A surface that mixes arginine and lysine with exposed leucine and methionine poses an awkward chemical problem: a binder has to cover the greasy side chains while leaving the neighbouring charges with either water or a partner. Such a site was the subject here, on the UPF0102 protein GYA21_03485 from Myxococcia, and the binder was a 91-residue minibinder. All structures were computer models, and all effects on binding were predictions drawn from them rather than measurements.

Target sequence, possibly one domain of the protein: MSDSDPRHLFGHEAEERAAAFLTEQGYRILERNLRTRLGEVDIVAMDGDTLVFVEVRSRRDASAVHPAATVNRRKQRQVVRVAMLYCQKHTVRDTMIRFDVVAVLGERGPIELIRNAFEAGR

Starting binder: MKEGEEVAEFKLIDDYPIRKITKKVKEKLEKLLDELEENDFDDVLLLFIPFIFAIAQAENAGASVEELDKLAEEAIEILKKLIEEEKKKAQ

Co-folded model of the target and the binder:
């Protein structure tokens, strides 16, 4: 029997919505749900010539805390390390790297894209 | 390699697994990685990654278990020296 948690279904739907939104914005999706020993990244995409690592954050209802605020320093370090691993695996050279956050505000609510939400050097 | 010593897998990402190292070597690699992550020694992590890829590629090219263990132990020694250098910079 399915052990589906409504939060898992909402989160999965939020990631699907984020991917569709990014495609509409002109991103080309390269990977989804990239899992490594160093951490996980929800979406890897190209935005023009920029390689972008995207974290999708969502809330089921309107919360006092904006979903993007949930990408804390520890998660940022994990994403940066996954980016390092990805770039070495694919021999990425002379390519701009960026870290974006997609905030899904409610089950059918707006999607907000925050470009360059954090940087590797911090 | 002793009879009965378990062979273990180590991977950073699915595309570059190392499937034929000893449990002892795997444990050393995991301990090093934990230390790199805990101390934010990302400059050394940048070198750890290509060492793992090189060992995985040597396995794909037919390197023996003995050769893989030797490569891994050499990488571990280099990385330990680099970690010590990073610790001196943190002083």
């Amino acid at each position: 029997m399915s052990d589906s948690d409504p939060r898992h279904l909402f989160g999965h739907e939020a990631e699907e919505r984020a991917a569709a939104f990014l495609t509409e914005q002109g991103y080309r999706i390269l990977e989804r749900n990239l899992r490594t020993r160093l951490g996980e990244v929800d979406i890897v995409a190209m935005d023009g010539d920029t390689l972008v690592f995207v974290e999708v954050r969502s809330r089921r209802d309107a919360s006092a805390v904006h979903p993007a605020a949930t990408v804390n320093r520890r998660k940022q370090r994990q994403v940066v390390r996954v980016a390092m691993l990805y770039c070495q695996k694919h021999t990425v050279r002379d390519t701009m790297i960026r870290f974006d956050v997609v905030a899904v505000l409610g089950e059918r609510g707006p999607i907000e894209l925050i470009r360059n939400a954090f940087e590797a050097g911090r | 390699m002793k009879e009965g010593e378990e062979v273990a897998e180590f991977k950073l990402i699915d595309d570059y697994p190392i499937r034929k190292i000893t449990k002892k070597v795997k444990e050393k690699l995991e301990k090093l990685l934990d230390e790199l992550e805990e101390n934010d020694f990302d400059d050394v992590l940048l070198l750890f990654i290509p060492f793992i890829f090189a060992i995985a590629q040597a396995e794909n090219a037919g390197a023996s278990v003995e050769e893989l263990d030797k490569l891994a132990e050499e990488a571990i020694e280099i990385l330990k020296k680099l970690i010590e250098e990073e610790k001196k910079k943190a002083q």

In the starting model, a binder loop carrying Leu12, Ile13, Asp15 and Tyr16 ran past the target's Thr36, Arg37, Leu85 and Lys89. Acidic residues on the binder's first helix and just beyond it paired with target Arg37, Arg77 and Arg81, while its second helix lay against target Leu38, Met84, Leu85 and Gln88. Every substitution below was in the binder, and each variant was built on and compared with the baseline, the best design up to that point.

I13A with D40E was predicted to weaken binding. Loop residue Ile13 had rested against target Thr36, Leu85 and Lys89, whereas alanine only grazed Lys89. In the loop after the first helix, Glu40 kept the salt bridge to target Arg77 and added a backbone hydrogen bond, but lost the bridge to Arg81. Binder Glu37 also lost its hydrogen bond to Arg81, so either substitution could have been costly.

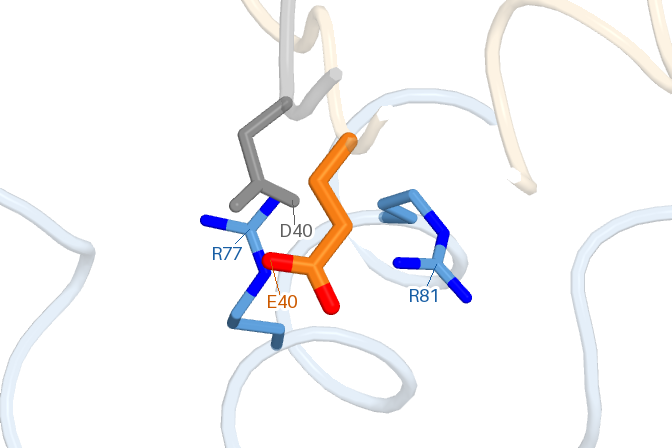
D40E beside target Arg77 and Arg81, with the old side chain in gray, the new one in orange and target residues in blue. Throughout, dashed lines are the polar contacts of just the one model drawn; a bond that most other predictions lack is treated as absent in the text.

For D34E, I49Y and F53D together, the predicted effect was strongly negative, and no reliable binding arrangement emerged. Asp34, on the first helix, had paired with target Arg37. On the second helix, Ile49 and Phe53 had covered the target from Met84 to Lys89. Putting a bulky phenol and a carboxylate against this partly nonpolar surface was a plausible cause.

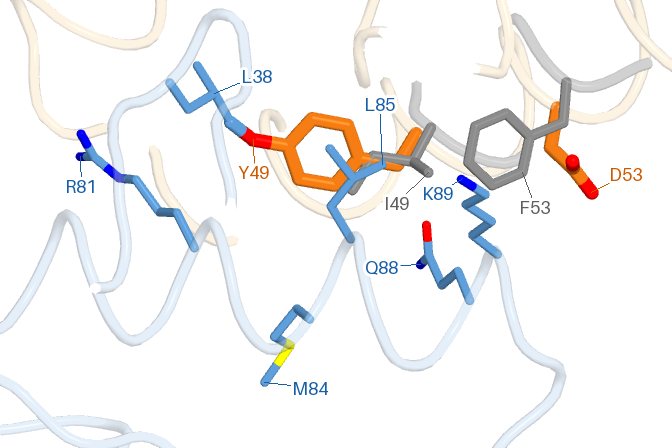
I49Y and F53D with target Leu38, Met84, Leu85, Gln88 and Lys89.

D40E combined with I49M was expected to reduce affinity sharply, again without a dependable model of the complex. The earlier variant containing D40E had still docked, which cast suspicion on exchanging compact, branched Ile49 for flexible methionine beside target Met84 and Leu85.

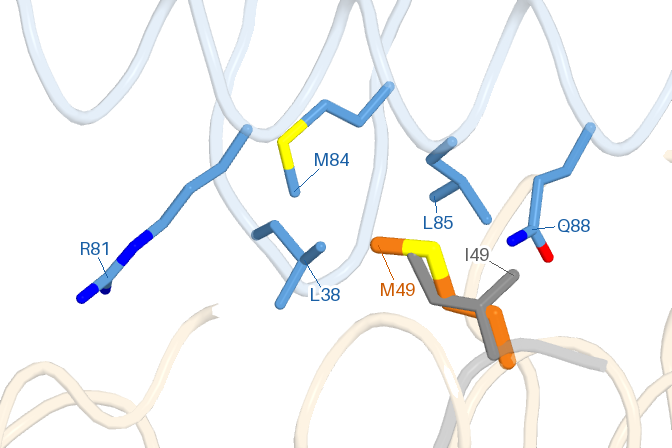
I49M with target Leu38, Arg81, Met84, Leu85 and Gln88.

Predicted binding was reduced by L12F, E37Y and P50S. Phe12 kept the main-chain hydrogen bond to target Arg37 and additionally reached Leu38. On the first helix, Tyr37 traded a salt bridge with Arg37 for contacts with target Leu38 and Arg81, and Ser50 on the second helix hydrogen-bonded to target Gln88. However, binder Leu33 lost Leu38, Asp34 lost its salt bridge and Asp40 fitted less closely against Arg77. The larger rings may have displaced their neighbours.

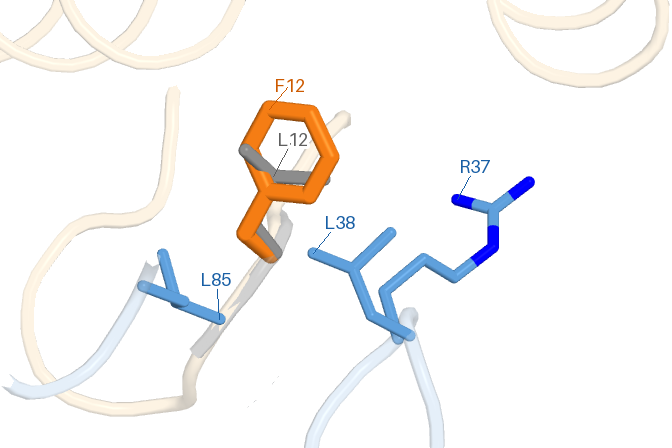
L12F with target Arg37, Leu38 and Leu85.

The pair Y16K and E30L was predicted to be damaging. Lys16 touched target Lys89, as the tyrosine had, but Leu30 made no lasting target contact where the first-helix glutamate had bridged to Arg37. That missing charge pair was the most visible explanation.

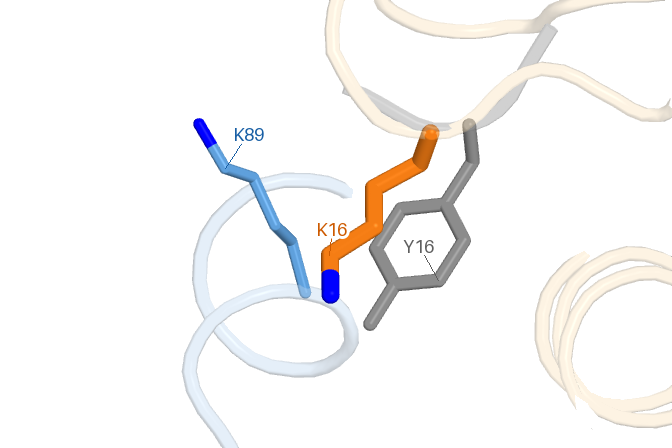
Y16K beside target Lys89.

E37L with K80E was expected to enhance affinity, and this variant became the baseline. Binder Glu37 had formed a salt bridge with target Arg37, while leucine instead nestled against target Leu38 and Arg81. An arginine's hydrocarbon stem can serve as nonpolar surface, and binder Glu30 and Asp34 had also been serving Arg37, so this acid may have been dispensable. Position 80, on the third helix, had no steady contact with the target, but a contribution from its charge reversal could not be excluded.

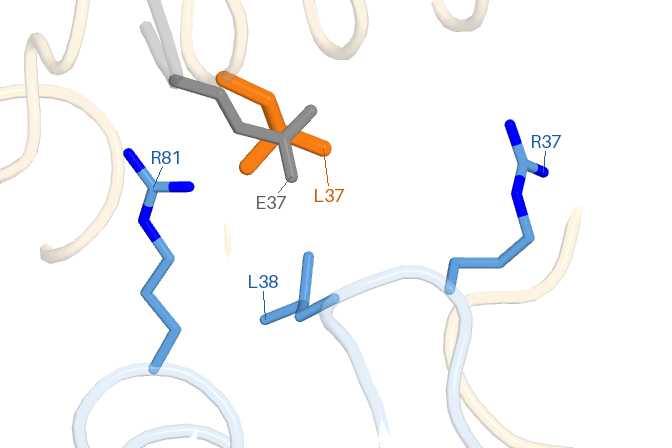
E37L with target Arg37, Leu38 and Arg81.

I49F and Q57D were together predicted to weaken binding. Phe49 met the same target residues as isoleucine, namely Leu38, Met84, Leu85 and Gln88, and position 57 on the second helix stayed clear of the target. The contacts did not explain the loss, although a flat ring may have fitted less comfortably than a branched chain.

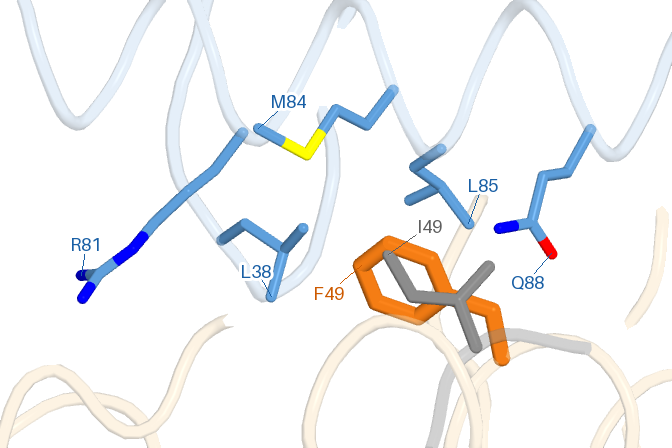
I49F with target Leu38, Arg81, Met84, Leu85 and Gln88.

The predicted effect of D15E, E30D and L37Y was negative. Glu15 and Asp30 preserved their salt bridges to target Lys89 and Arg37, respectively. Tyr37 retained leucine's partners and added hydrogen bonds to target Leu38 and Arg81. Nothing obvious was lost, but Tyr37 had now appeared in two poorer variants, suggesting that its extra bonds were no assurance of a better fit.

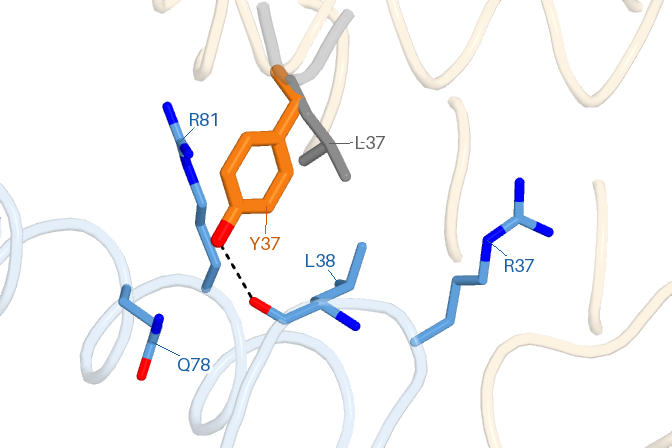
L37Y with target Arg37, Leu38, Gln78 and Arg81.

K11R, L12R and Y16W, all in the same binder loop, were predicted to be severely damaging, and the complex could not be modelled with confidence. Lys11 had only brushed target Arg37, and Tyr16 had no persistent contact in this baseline. Leu12, however, had lain against target Arg37 and Leu85, where arginine would probably bring charge repulsion and poorer nonpolar cover.

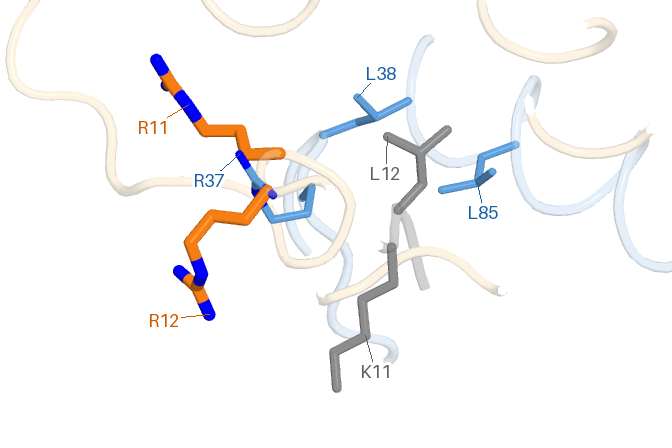
L12R and K11R with target Arg37, Leu38 and Leu85, the variant overlaid on the baseline's pose.

With E30D and I49V, predicted binding was essentially unchanged, and the baseline was kept. The shorter Asp30 still reached target Arg37. Val49 kept target Met84 and Gln88 but let go of Leu38 and Leu85, while binder Leu45 gained Met84 and Ile13 gained Lys89. Neighbouring residues may have made up for the slightly smaller branched side chain.

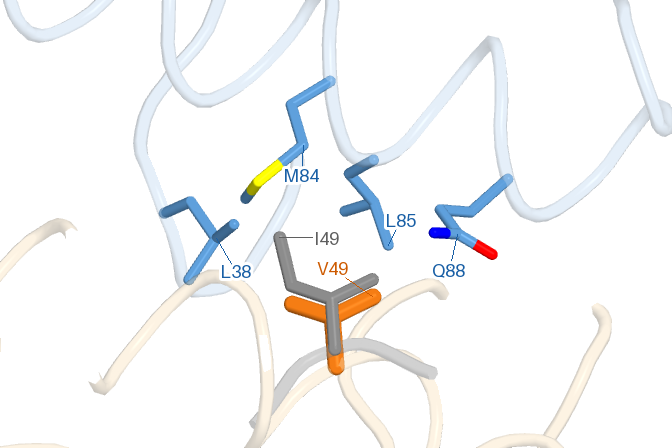
I49V with target Leu38, Met84, Leu85 and Gln88.

L45E plus I49Y was expected to reduce affinity greatly, and gave no trustworthy complex. Leu45, on the second helix, had leaned against target Arg81. Glutamate might seem a natural partner for that arginine, but it would sit near the nonpolar patch around target Leu38 and Met84. Tyr49 had already featured in a variant that failed to dock, so the blame could not be divided.

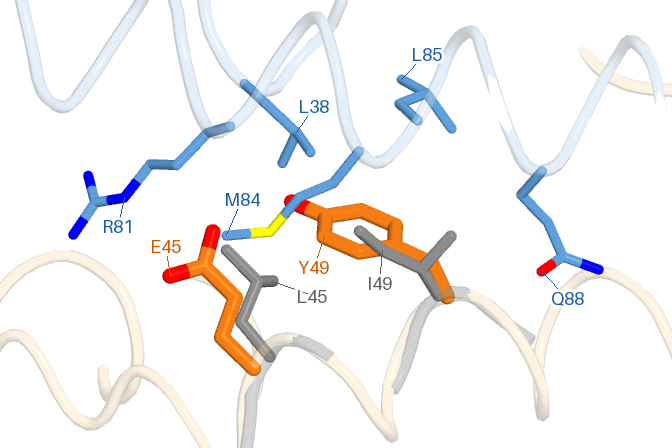
I49Y and L45E with target Leu38, Arg81, Met84, Leu85 and Gln88, the variant overlaid on the baseline's pose.

Predicted binding was much reduced by K11D, D42Q and I49K, which left the binder's placement uncertain. Position 11 had been peripheral, but Gln42 removed the second-helix charge that had paired with target Arg77 and Arg81. Lys49 introduced a charge where isoleucine had covered target Leu38, Met84 and Leu85. Both were chemically plausible liabilities.

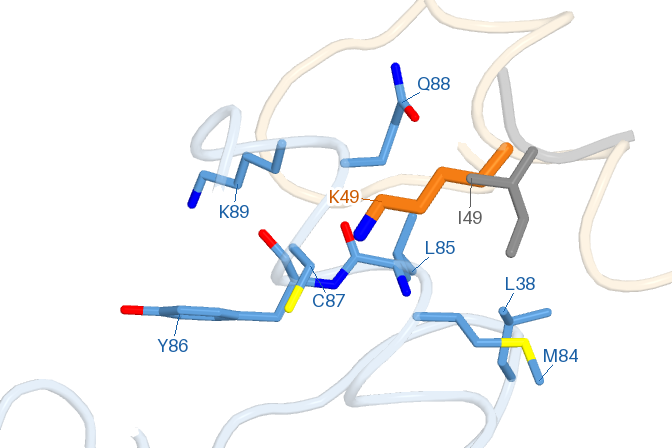
I49K with target Leu38, Met84, Leu85, Gln88 and Lys89, the variant overlaid on the baseline's pose.

L33Q, L37D and L46M had a strongly negative predicted effect, with no convincing bound structure. The original leucines had touched the target at Arg37 (Leu33), Leu38 and Arg81 (Leu37), and Met84 (Leu46). Making the first helix more polar probably stripped away useful cover, although an acid at position 37 had been compatible with docking in the starting design.

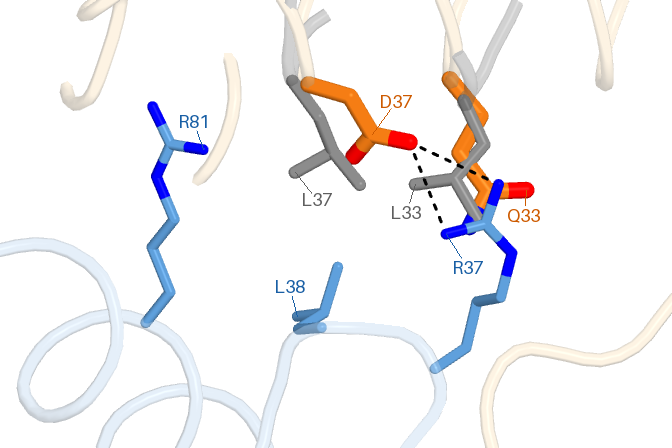
L37D and L33Q with target Arg37, Leu38 and Arg81.

The combination of L12V, L33I and L37K was predicted to weaken binding drastically and likewise yielded no reliable complex. Valine and isoleucine remained nonpolar but changed the shapes that had fitted against target Arg37. Lys37 placed a positive charge near target Arg81, making repulsion a reasonable but unproven explanation.

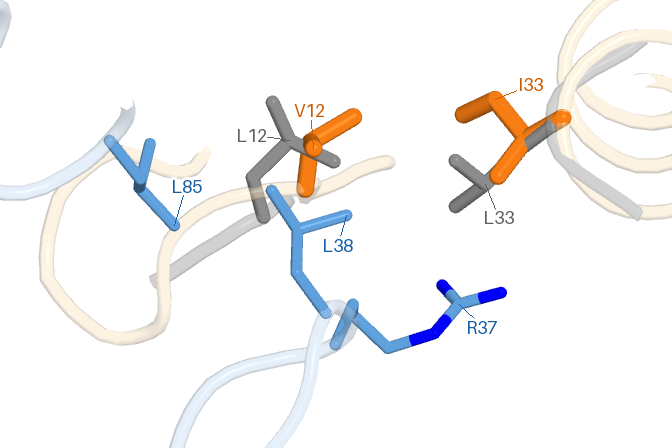
L12V and L33I with target Arg37, Leu38 and Leu85, the variant overlaid on the baseline's pose.

Y16R, P50K and Q57D were jointly predicted to be advantageous, and all three passed into the new baseline. Arg16 lay against target Lys89, a contact Tyr16 no longer held. Lys50 settled against target Gln88, which proline had scarcely reached, and removing a proline may also have regularised the second helix. Asp57 remained away from the target. Elsewhere, binder Ile13 gained Lys89, Leu46 gained Gln88 and Asn39 made a backbone hydrogen bond to Arg81, while Asp40 lost its bridge to Arg81. The spread of changes suggested a small reseating of the binder, attributable to no single substitution.

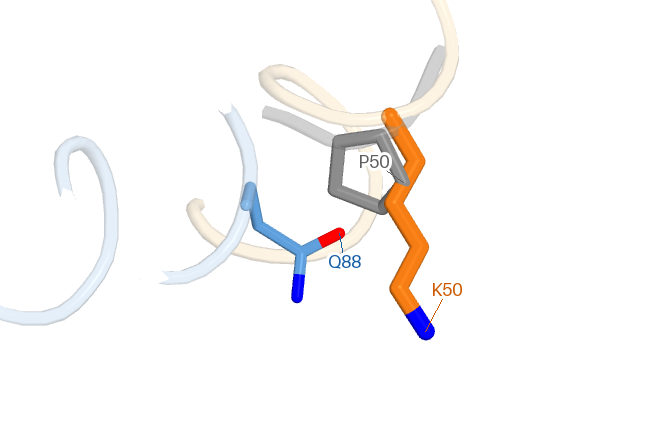
P50K beside target Gln88.

I13L, E30M and D42M were expected to reduce affinity substantially. Leu13 kept target Thr36 and Lys89 and added Leu85. However, Met30 lost hold of target Arg37, and Met42 lay against Arg77 and Arg81 without offering a countercharge. Binder Asp40 regained its bridge to Arg81, but this apparently did not offset the removal of the acids.

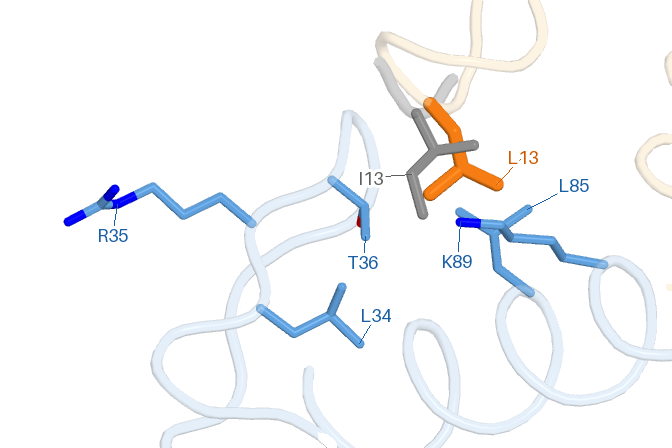
I13L with target Leu34, Arg35, Thr36, Leu85 and Lys89.

For L12M, E30D and F53W, predicted binding was greatly reduced. Met12 kept the main-chain bond to target Arg37 and added Leu38, Asp30 kept its salt bridge, and Trp53 met the same target residues as phenylalanine. Binder Ile49 lost Leu38 and Asn39 lost its bond to Arg81, although Asp40 and Asp42 gained salt bridges. The contacts hardly accounted for so large a drop. Since E30D had been tolerated alongside I49V, altered shape at position 12 or 53 seemed the likelier cause.

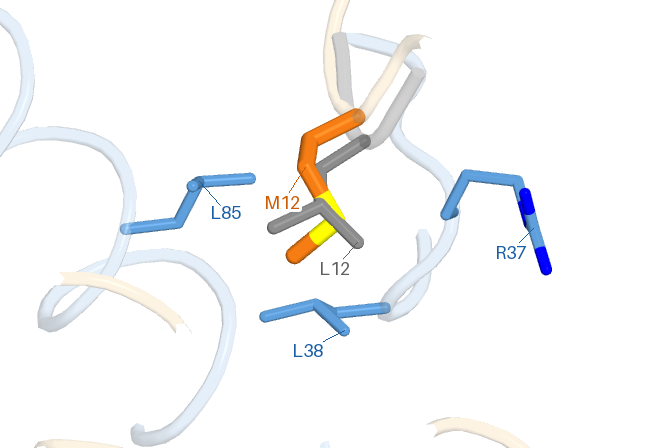
L12M with target Arg37, Leu38 and Leu85.

The best design overall carried Y16R, E37L, P50K, Q57D and K80E. Its interface was modelled with confidence, and its predicted binding was greatly improved over the start.

Final binder: MKEGEEVAEFKLIDDRPIRKITKKVKEKLEKLLDELLENDFDDVLLLFIKFIFAIADAENAGASVEELDKLAEEAIEILEKLIEEEKKKAQ

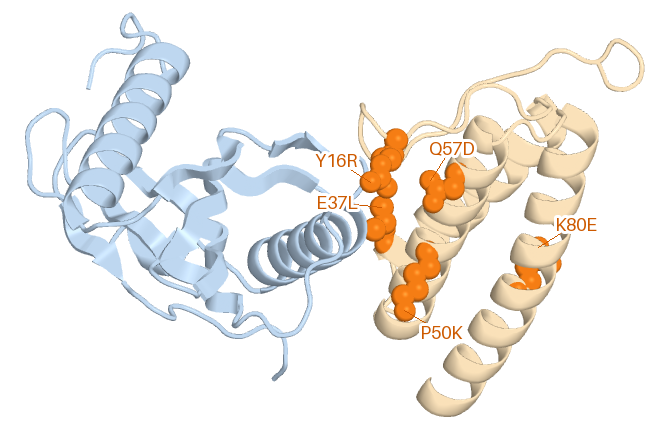
The whole final complex, with the target in pale blue, the binder in pale orange and side chains that differ from the start as orange spheres.

The predictions favoured a snug nonpolar centre bordered by acids. Binder Leu37, Leu45, Leu46, Ile49 and Phe53 covered target Leu38, Met84, Leu85 and the adjacent Arg81, Gln88 and Lys89, while Leu12, Ile13 and Leu33 fitted around target Thr36 and Arg37, with Leu12 also supplying a main-chain hydrogen bond. Position 49 appeared to need a compact branched side chain, isoleucine or valine, and position 37 did best as leucine.

At the border, the models favoured keeping an acid of either length at binder position 30 for target Arg37, along with Asp40 for Arg77, Asp42 for Arg81 and Asp15 for Lys89. Long, flexible Arg16 and Lys50 were accommodated beside target Lys89 and Gln88. Because substitutions always came in groups, these preferences remained inferences, but the predictions argued against charges in the nonpolar centre, larger rings at positions 12, 37, 49 and 53, and uncharged replacements for the acids at 30 and 42.